Substitutions in a minibinder against a phage integrase SAM-like domain

The binder covers a mostly helical surface of its target, the N-terminal SAM-like domain of a phage integrase from Actinomycetes. Aromatic and aliphatic side chains lie there beside polar and charged ones, and the 83-residue binder meets them with two helices. All structures and outcomes here are computed predictions, untested by experiment.

Target sequence: MPLLDLDQLTADVSHIWAGFLRDWDRSLRSANYPETTRYNYLLAAVQLARYLAEHSPDPDADAAAEDPTEVTKAHVESFQAWMIETRSASTALNKHKGLQQFFK

Starting binder sequence: DDDDDDDEEEEEFKKLLKELSKRFFKRFWEALAQYRERAAERAKKNGDGEESVEQKYLRVMFLFSFLPQYQAFFERLLKEASD

Backbone model:
């Protein structure tokens, strides 16, 4: 199973996003980028698209979830803030679980 | 009791992450603004005053090329916090 499978990676994003990511992958292949680098670029973009569709409170997020050319600085900053809140909480929870087991 | 200290430590860590993220992205936002100015100038030369589909896609590719760099930076900060 290949590391980068565009059909699988873009299965839950809009057709416009999927077309953009396929064109971008073609451009990256033409520039001789290795598969792991292309995967990282495309995955990061897909994660942003999922955030915009599912979690963003911004009023224009639906348009940006449909069309990547509608993504703004505010959308990216909102995604960054969301990652900090969710990933930091997960890290803190793991720390608490470790301490709880230690004191048992 | 130890839970209260961990909550304060988490809040300070989140503030630090937010500040470092702002510093990390400051130059990228400046570069994006310059890129958008150049794209707007090309649209004027074309005489339609609107970005072409190719110009829009190049702008988006430029913006999204920063995302994996941030994710690597962010993952490293989380690893240091876990240690």
């Amino acid at each position: 199973m290949p590391l980068l499978d565009l059909d699988q990676l873009t299965a839950d994003v809009s057709h416009i996003w999927a077309g953009f990511l396929r064109d971008w992958d073609r451009s990256l292949r033409s520039a001789n980028y290795p598969e792991t680098t292309r995967y990282n670029y495309l995955l990061a973009a897909v994660q942003l698209a999922r955030y915009l569709a599912e979690h963003s409170p911004d009023p224009d997020a639906d348009a940006a979830a449909e069309d990547p050319t509608e993504v703004t600085k505010a959308h990216v900053e909102s995604f960054q803030a969301w990652m900090i809140e969710t990933r930091s909480a997960s890290t803190a929870l793991n720390k608490h679980k470790g301490l709880q087991q230690f004191f048992k | 009791d130890d839970d209260d200290d961990d909550d304060e430590e988490e809040e300070e860590f989140k503030k630090l992450l937010k500040e470092l993220s702002k510093r990390f992205f400051k130059r990228f936002w400046e570069a994006l603004a310059q890129y958008r100015e150049r794209a707007a100038e090309r649209a004027k030369k074309n005489g339609d005053g609107e970005e072409s589909v190719e110009q829009k896609y190049l702008r988006v590719m430029f913006l999204f090329s920063f995302l994996p760099q941030y994710q690597a930076f962010f993952e490293r900060l989380l690893k240091e916090a876990s240690d």

Substitutions are always in the binder. Each design is made from the running best, initially the starting sequence, and compared with it.

(1) For the E9R/K14R/F64M variant, predicted binding deteriorates sharply. Binder F64, in helix 2, originally sits among target W17, F20, W24, A45, L48, P68 and V71. In helix 1, K14 forms a salt bridge with target E85, while E9 has no lasting contact. The variant cannot be placed reliably on the target. Losing the ring from a hydrophobic pocket is a plausible cause, but it is not tested alone.

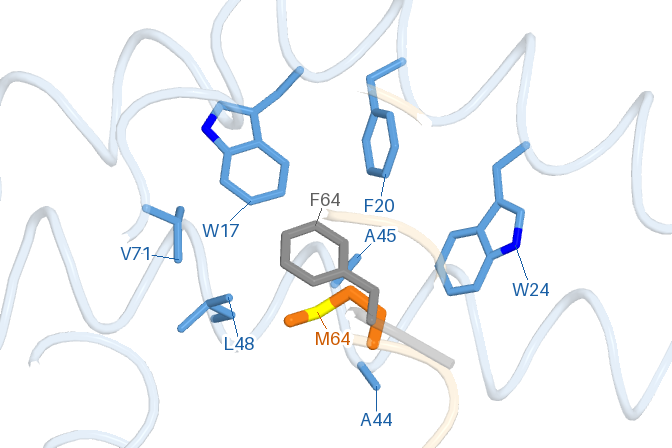
F64M near target W17, F20, W24 and L48, with the old side chain gray, the new one orange and target residues blue. Dashes in these pictures mark polar contacts in a single prediction; the text goes by what most predictions agree on, which may be fewer bonds.

(2) Once F25L is in the sequence, affinity is expected to be much lower. Binder F25, in helix 1, rests against target Q80, whereas the leucine variant has no dependable bound position. Both residues are hydrophobic, so the ring's reach or flat face probably matters.

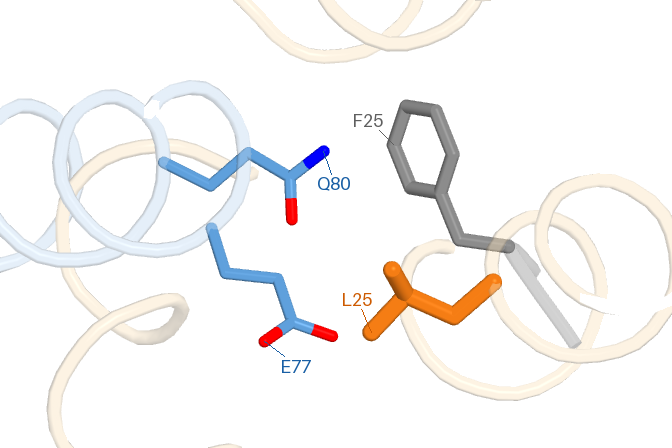
F25L, overlaid on the earlier pose, beside target E77 and Q80.

(3) Predicted affinity after D6H/K18Q/E75Y stands far below that of the running best. In helix 1, binder D6 hydrogen-bonds to target H96 and K18 pairs with target E85; in helix 2, E75 pairs with target R87. The substitutions remove the charges needed for both salt bridges and leave the binding mode uncertain. Their separate effects are unknown.

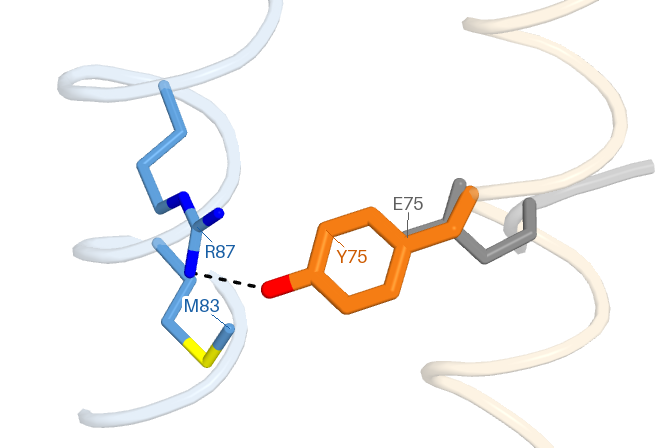
E75Y with target M83 and R87.

(4) Introducing M61L into the binder greatly lowers its modelled affinity. M61, in helix 2, lies against the rings of target F20 and W24, and no convincing complex emerges with leucine. An unbranched, flexible methionine may fit these aromatic faces in a way that branched leucine cannot.

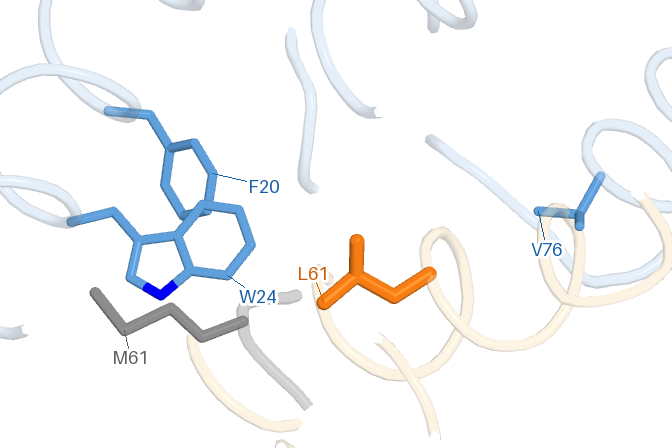
M61L, overlaid on the earlier pose, near target F20, W24 and V76.

(5) Binding is evaluated for Q71S, which is predicted to hurt it. Binder Q71, in helix 2, hydrogen-bonds to target Q47, and the variant's placement is unresolved. Serine is probably too short to keep that bond, which may matter in the starting interface.

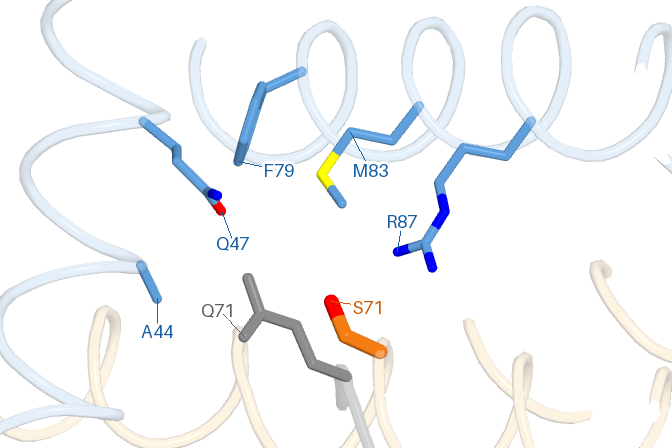
Q71S near target A44, Q47 and M83.

(6) For the E10D/Y57E/F74W variant, computed binding deteriorates severely. In helix 2, binder Y57 contacts target F20 and T69, and F74 contacts target M83, I84 and R87. E10, in helix 1, only grazes the target. No trustworthy arrangement is found for the variant. An acid beside target F20 or a bulkier ring at binder position 74 could each be responsible.

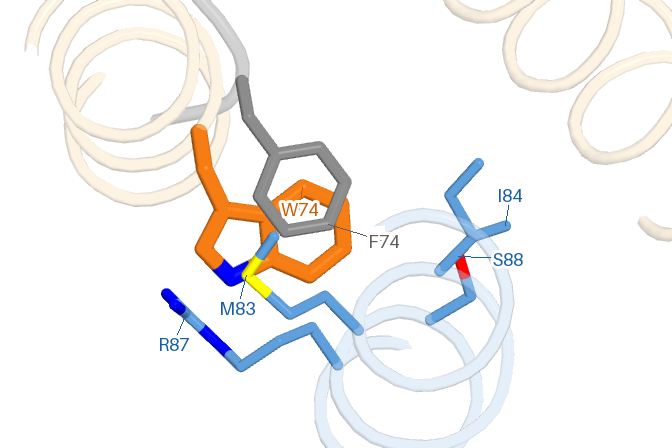
F74W, overlaid on the earlier pose, beside target M83, I84 and R87.

(7) Once D2N/E10Q/L67N is in the sequence, predicted affinity is far lower. Binder D2 and E10, early in helix 1, have little or no contact with the target, but L67 in helix 2 covers target A44 and L48. The variant does not dock reliably. A polar amide on that nonpolar patch is the likeliest explanation, though it is not isolated.

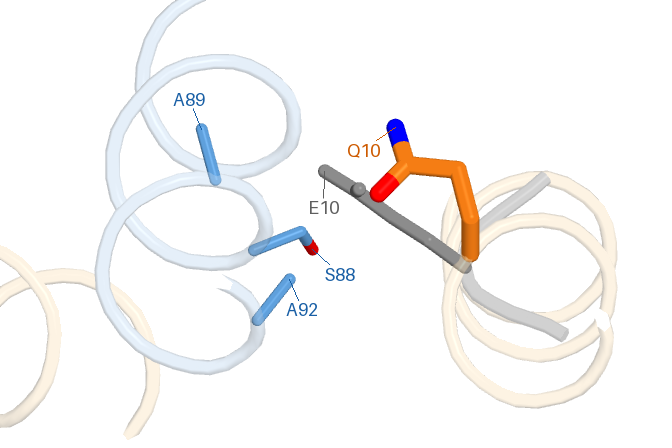
E10Q, overlaid on the earlier pose, near target S88, A89 and A92.

(8) Expected affinity after E10Q/F13G/F64W stands well below that of the running best. Binder E10 and F13, in helix 1, skim the surface around target S88, while F64 occupies the pocket by target W17, F20 and W24. The variant's bound geometry is uncertain. Tryptophan may overfill the pocket, and glycine may destabilize helix 1.

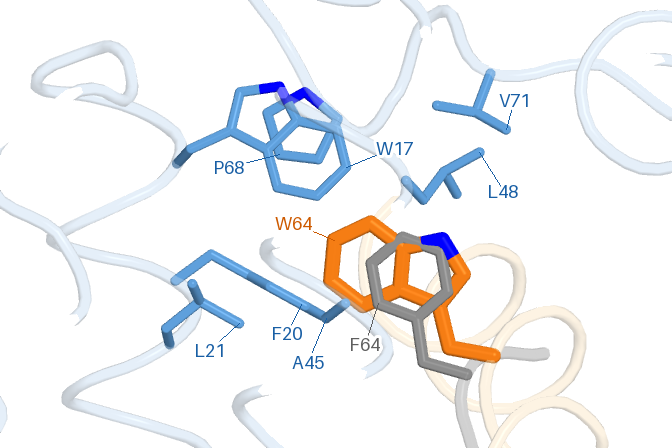
F64W among target W17, F20, L21 and L48.

(9) Introducing D6N/K14Y/Q71D into the binder lowers its predicted affinity. Binder D6 and Q71 originally hydrogen-bond to target H96 and Q47, respectively, and K14 lies along target I84, E85 and S88. Tyrosine cannot reproduce the lysine's salt bridge to target E85. With no reliable complex and several polar interactions altered together, the cause remains open.

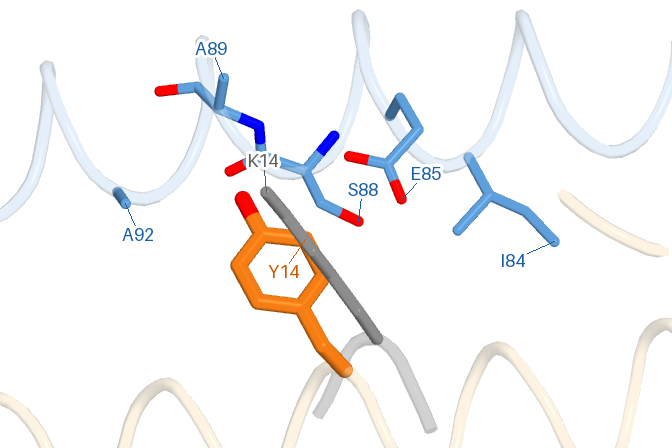
K14Y, overlaid on the earlier pose, near target I84, E85 and S88.

(10) Binding is evaluated for S21T, which is predicted to hurt it badly. Binder S21, in helix 1, only brushes target I84, yet one added methyl group leaves the binder without a clear placement. So marginal a contact does not explain the size of the loss.

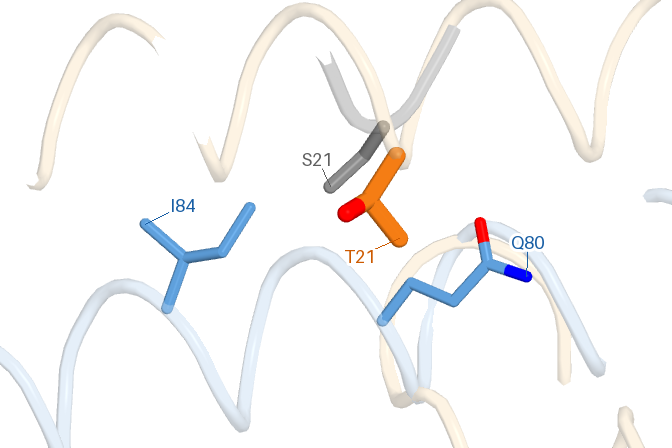
S21T, overlaid on the earlier pose, beside target Q80 and I84.

(11) For the F25W variant, predicted binding improves. Tryptophan keeps the contact with target Q80 and extends to target V76, although binder K18 loses its salt bridge to target E85. Together with design 2, this suggests that a broad aromatic face suits this stretch of target helix. The F25W design becomes the running best.

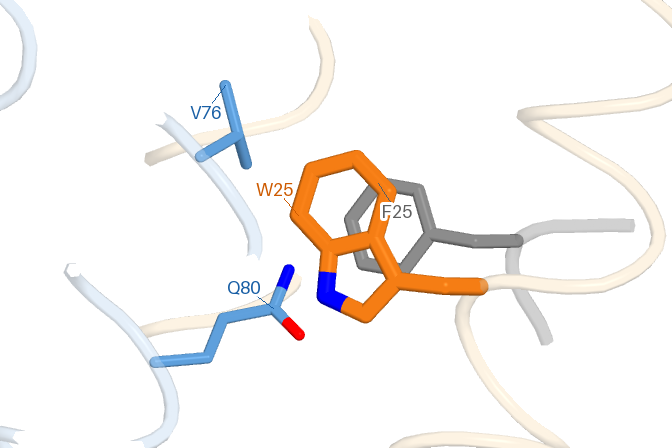
F25W against target V76 and Q80.

(12) Once M61L is in the sequence, now alongside W25, affinity is again expected to be much lower. The methionine's contacts with target F20 and W24 give way to an ill-defined complex, as in design 4. The repeat supports a preference for methionine's shape over leucine's.

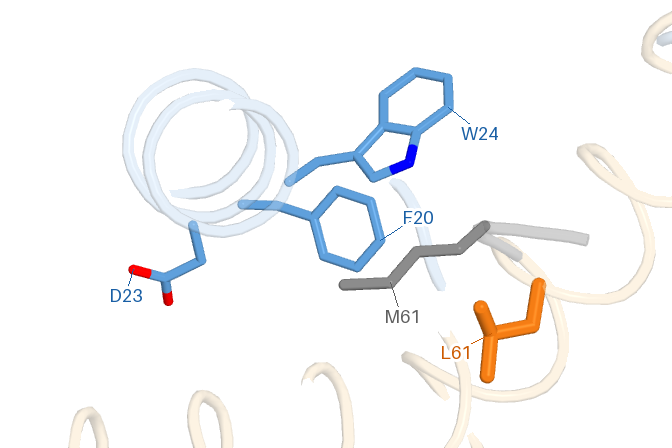
M61L near target F20, D23 and W24.

(13) Modelled affinity after L77F stands below that of the running best. Neither side chain at this helix 2 position holds a contact with the target. Elsewhere, binder K18 regains its salt bridge to target E85, and binder P68 loses touch with target N40. The effect seems indirect, perhaps because the larger ring alters the binder's own packing.

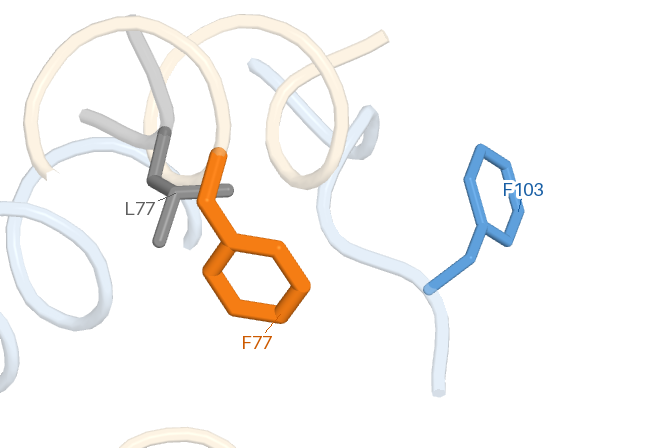
L77F with target F103.

(14) Introducing Y57R into the binder raises its predicted affinity. Arginine stays against target F20 but gives up the tyrosine's contact with target T69. Binder L63, F64 and L67 gain contacts with target V71, L21 and A45, respectively, while binder K18, M61 and F64 lose those with target I84, F20 and L48. Arginine can lay its long chain along an aromatic ring, and its positive charge may suit nearby target D23. Y57R joins F25W in the running best.

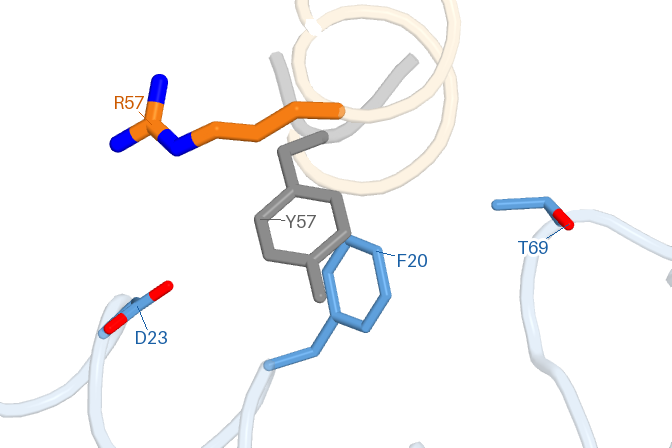
Y57R near target F20, D23 and T69.

(15) Binding is evaluated for W25L, which is predicted to hurt it greatly. Leucine touches target V76 and E77 but leaves target Q80, the residue that both aromatic side chains reach. Binder K18 recovers its contacts with target I84 and E85 without rescuing the design. As in design 2, leucine appears to be a poor stand-in for a ring.

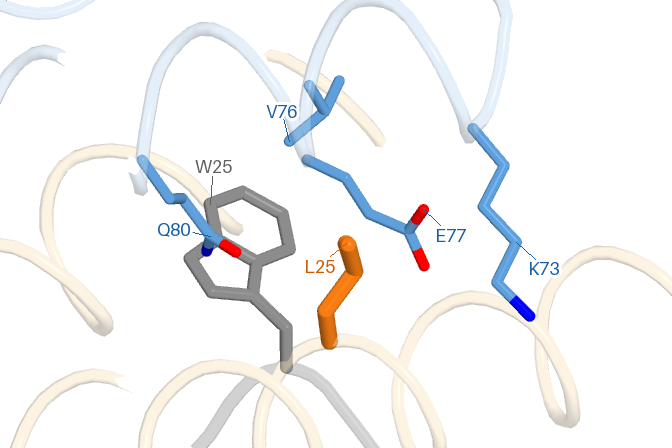
W25L near target V76, E77 and Q80.

(16) For the S21T/P68A/Q71S variant, computed binding improves. Binder T21 now rests on target Q80, which serine only grazed. In helix 2, A68 keeps the proline's contact with target Y41 but not those with target W24 and A44. Binder Q71 has only faint contacts by this stage, as does the serine replacing it, and binder L67 shifts from target A44 to F79.

Alanine may let helix 2 adopt a more regular shape than proline allows, but no variant isolates it. S21T and Q71S each fared poorly alone in the starting sequence, so their effects appear to depend on context. All three substitutions enter the running best.

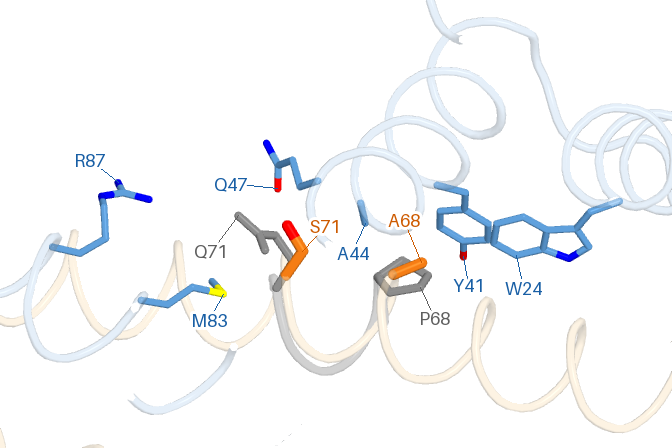
P68A and Q71S near target W24, Y41, A44 and Q47.

(17) Once E10A is in the sequence, predicted affinity is about the same. Binder E10 lightly touches target S88, A89 and A92, and alanine grazes only A92. The acid seems to contribute little at this edge, and the running best is retained.

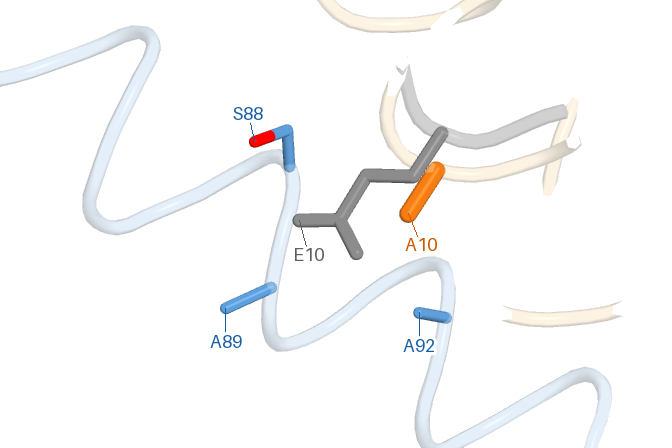
E10A near target S88, A89 and A92.

(18) Expected affinity after K79A stands roughly level with that of the running best. Neither lysine nor alanine at this site, late in helix 2, engages the target, which probably explains the tolerance. The substitution is not carried forward.

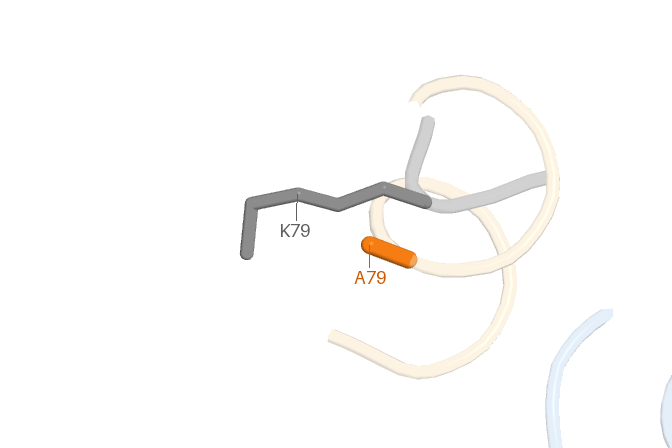
K79A, with no target residue close enough to be drawn.

(19) Introducing K18L into the binder leaves its modelled affinity essentially unchanged. Both side chains lie against target I84, suggesting that the lysine's hydrocarbon stem supplies this contact and its charge is dispensable here. The running best keeps K18.

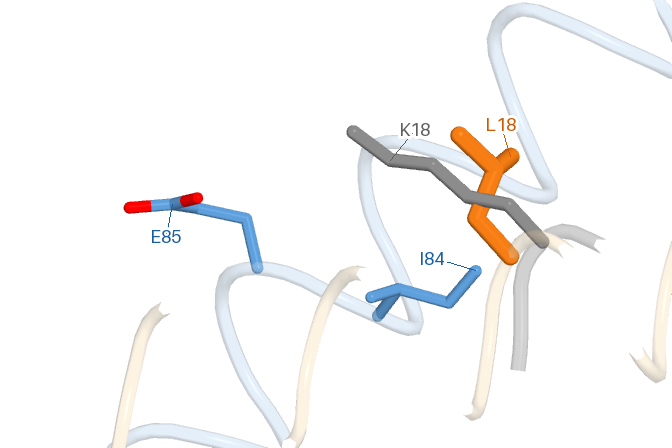
K18L beside target I84 and E85.

The overall best is design 16, which carries S21T/F25W/Y57R/P68A/Q71S and is predicted to bind far better than the starting sequence. Its interface is modelled with confidence and includes a salt bridge from binder R57 to target D23 and a hydrogen bond from binder R59 to the backbone of target T69.

Final binder sequence: DDDDDDDEEEEEFKKLLKELTKRFWKRFWEALAQYRERAAERAKKNGDGEESVEQKRLRVMFLFSFLAQYSAFFERLLKEASD

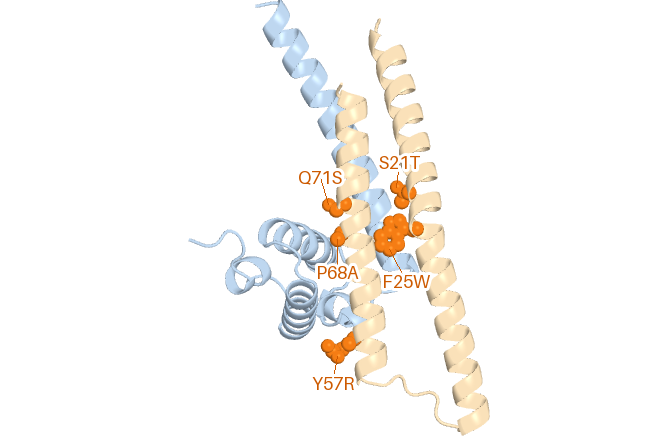
The whole final complex, with the target pale blue, the binder pale orange and side chains that differ from the start as orange spheres.

The predictions favor a hydrophobic face on binder helix 2, with F64 in the pocket lined by target W17, F20, L21 and W24, M61 against target W24, and L67 on target A45, L48 and F79. Binder Y70 and F74 extend this face over target Q80, M83 and I84. On helix 1, they favor a large aromatic at position 25, with tryptophan best among those tried, to span target V76 and Q80. Around this core, the best model pairs binder R57 with target D23, binder K14 with target E85 and binder E75 with target R87, although only the arginine is tested alone. Binder T21, A68 and S71 are favored as a set.

The clearest things to avoid are leucine at binder positions 25 and 61, followed by phenylalanine at 77 and, in the starting sequence, S21T or Q71S alone. Replacing binder F64 or F74, or making L67 polar, also looks unfavorable, but only on evidence from combined substitutions. Binder positions 10, 18 and 79 accept the nonpolar replacements tried in the best design, with little predicted change in binding.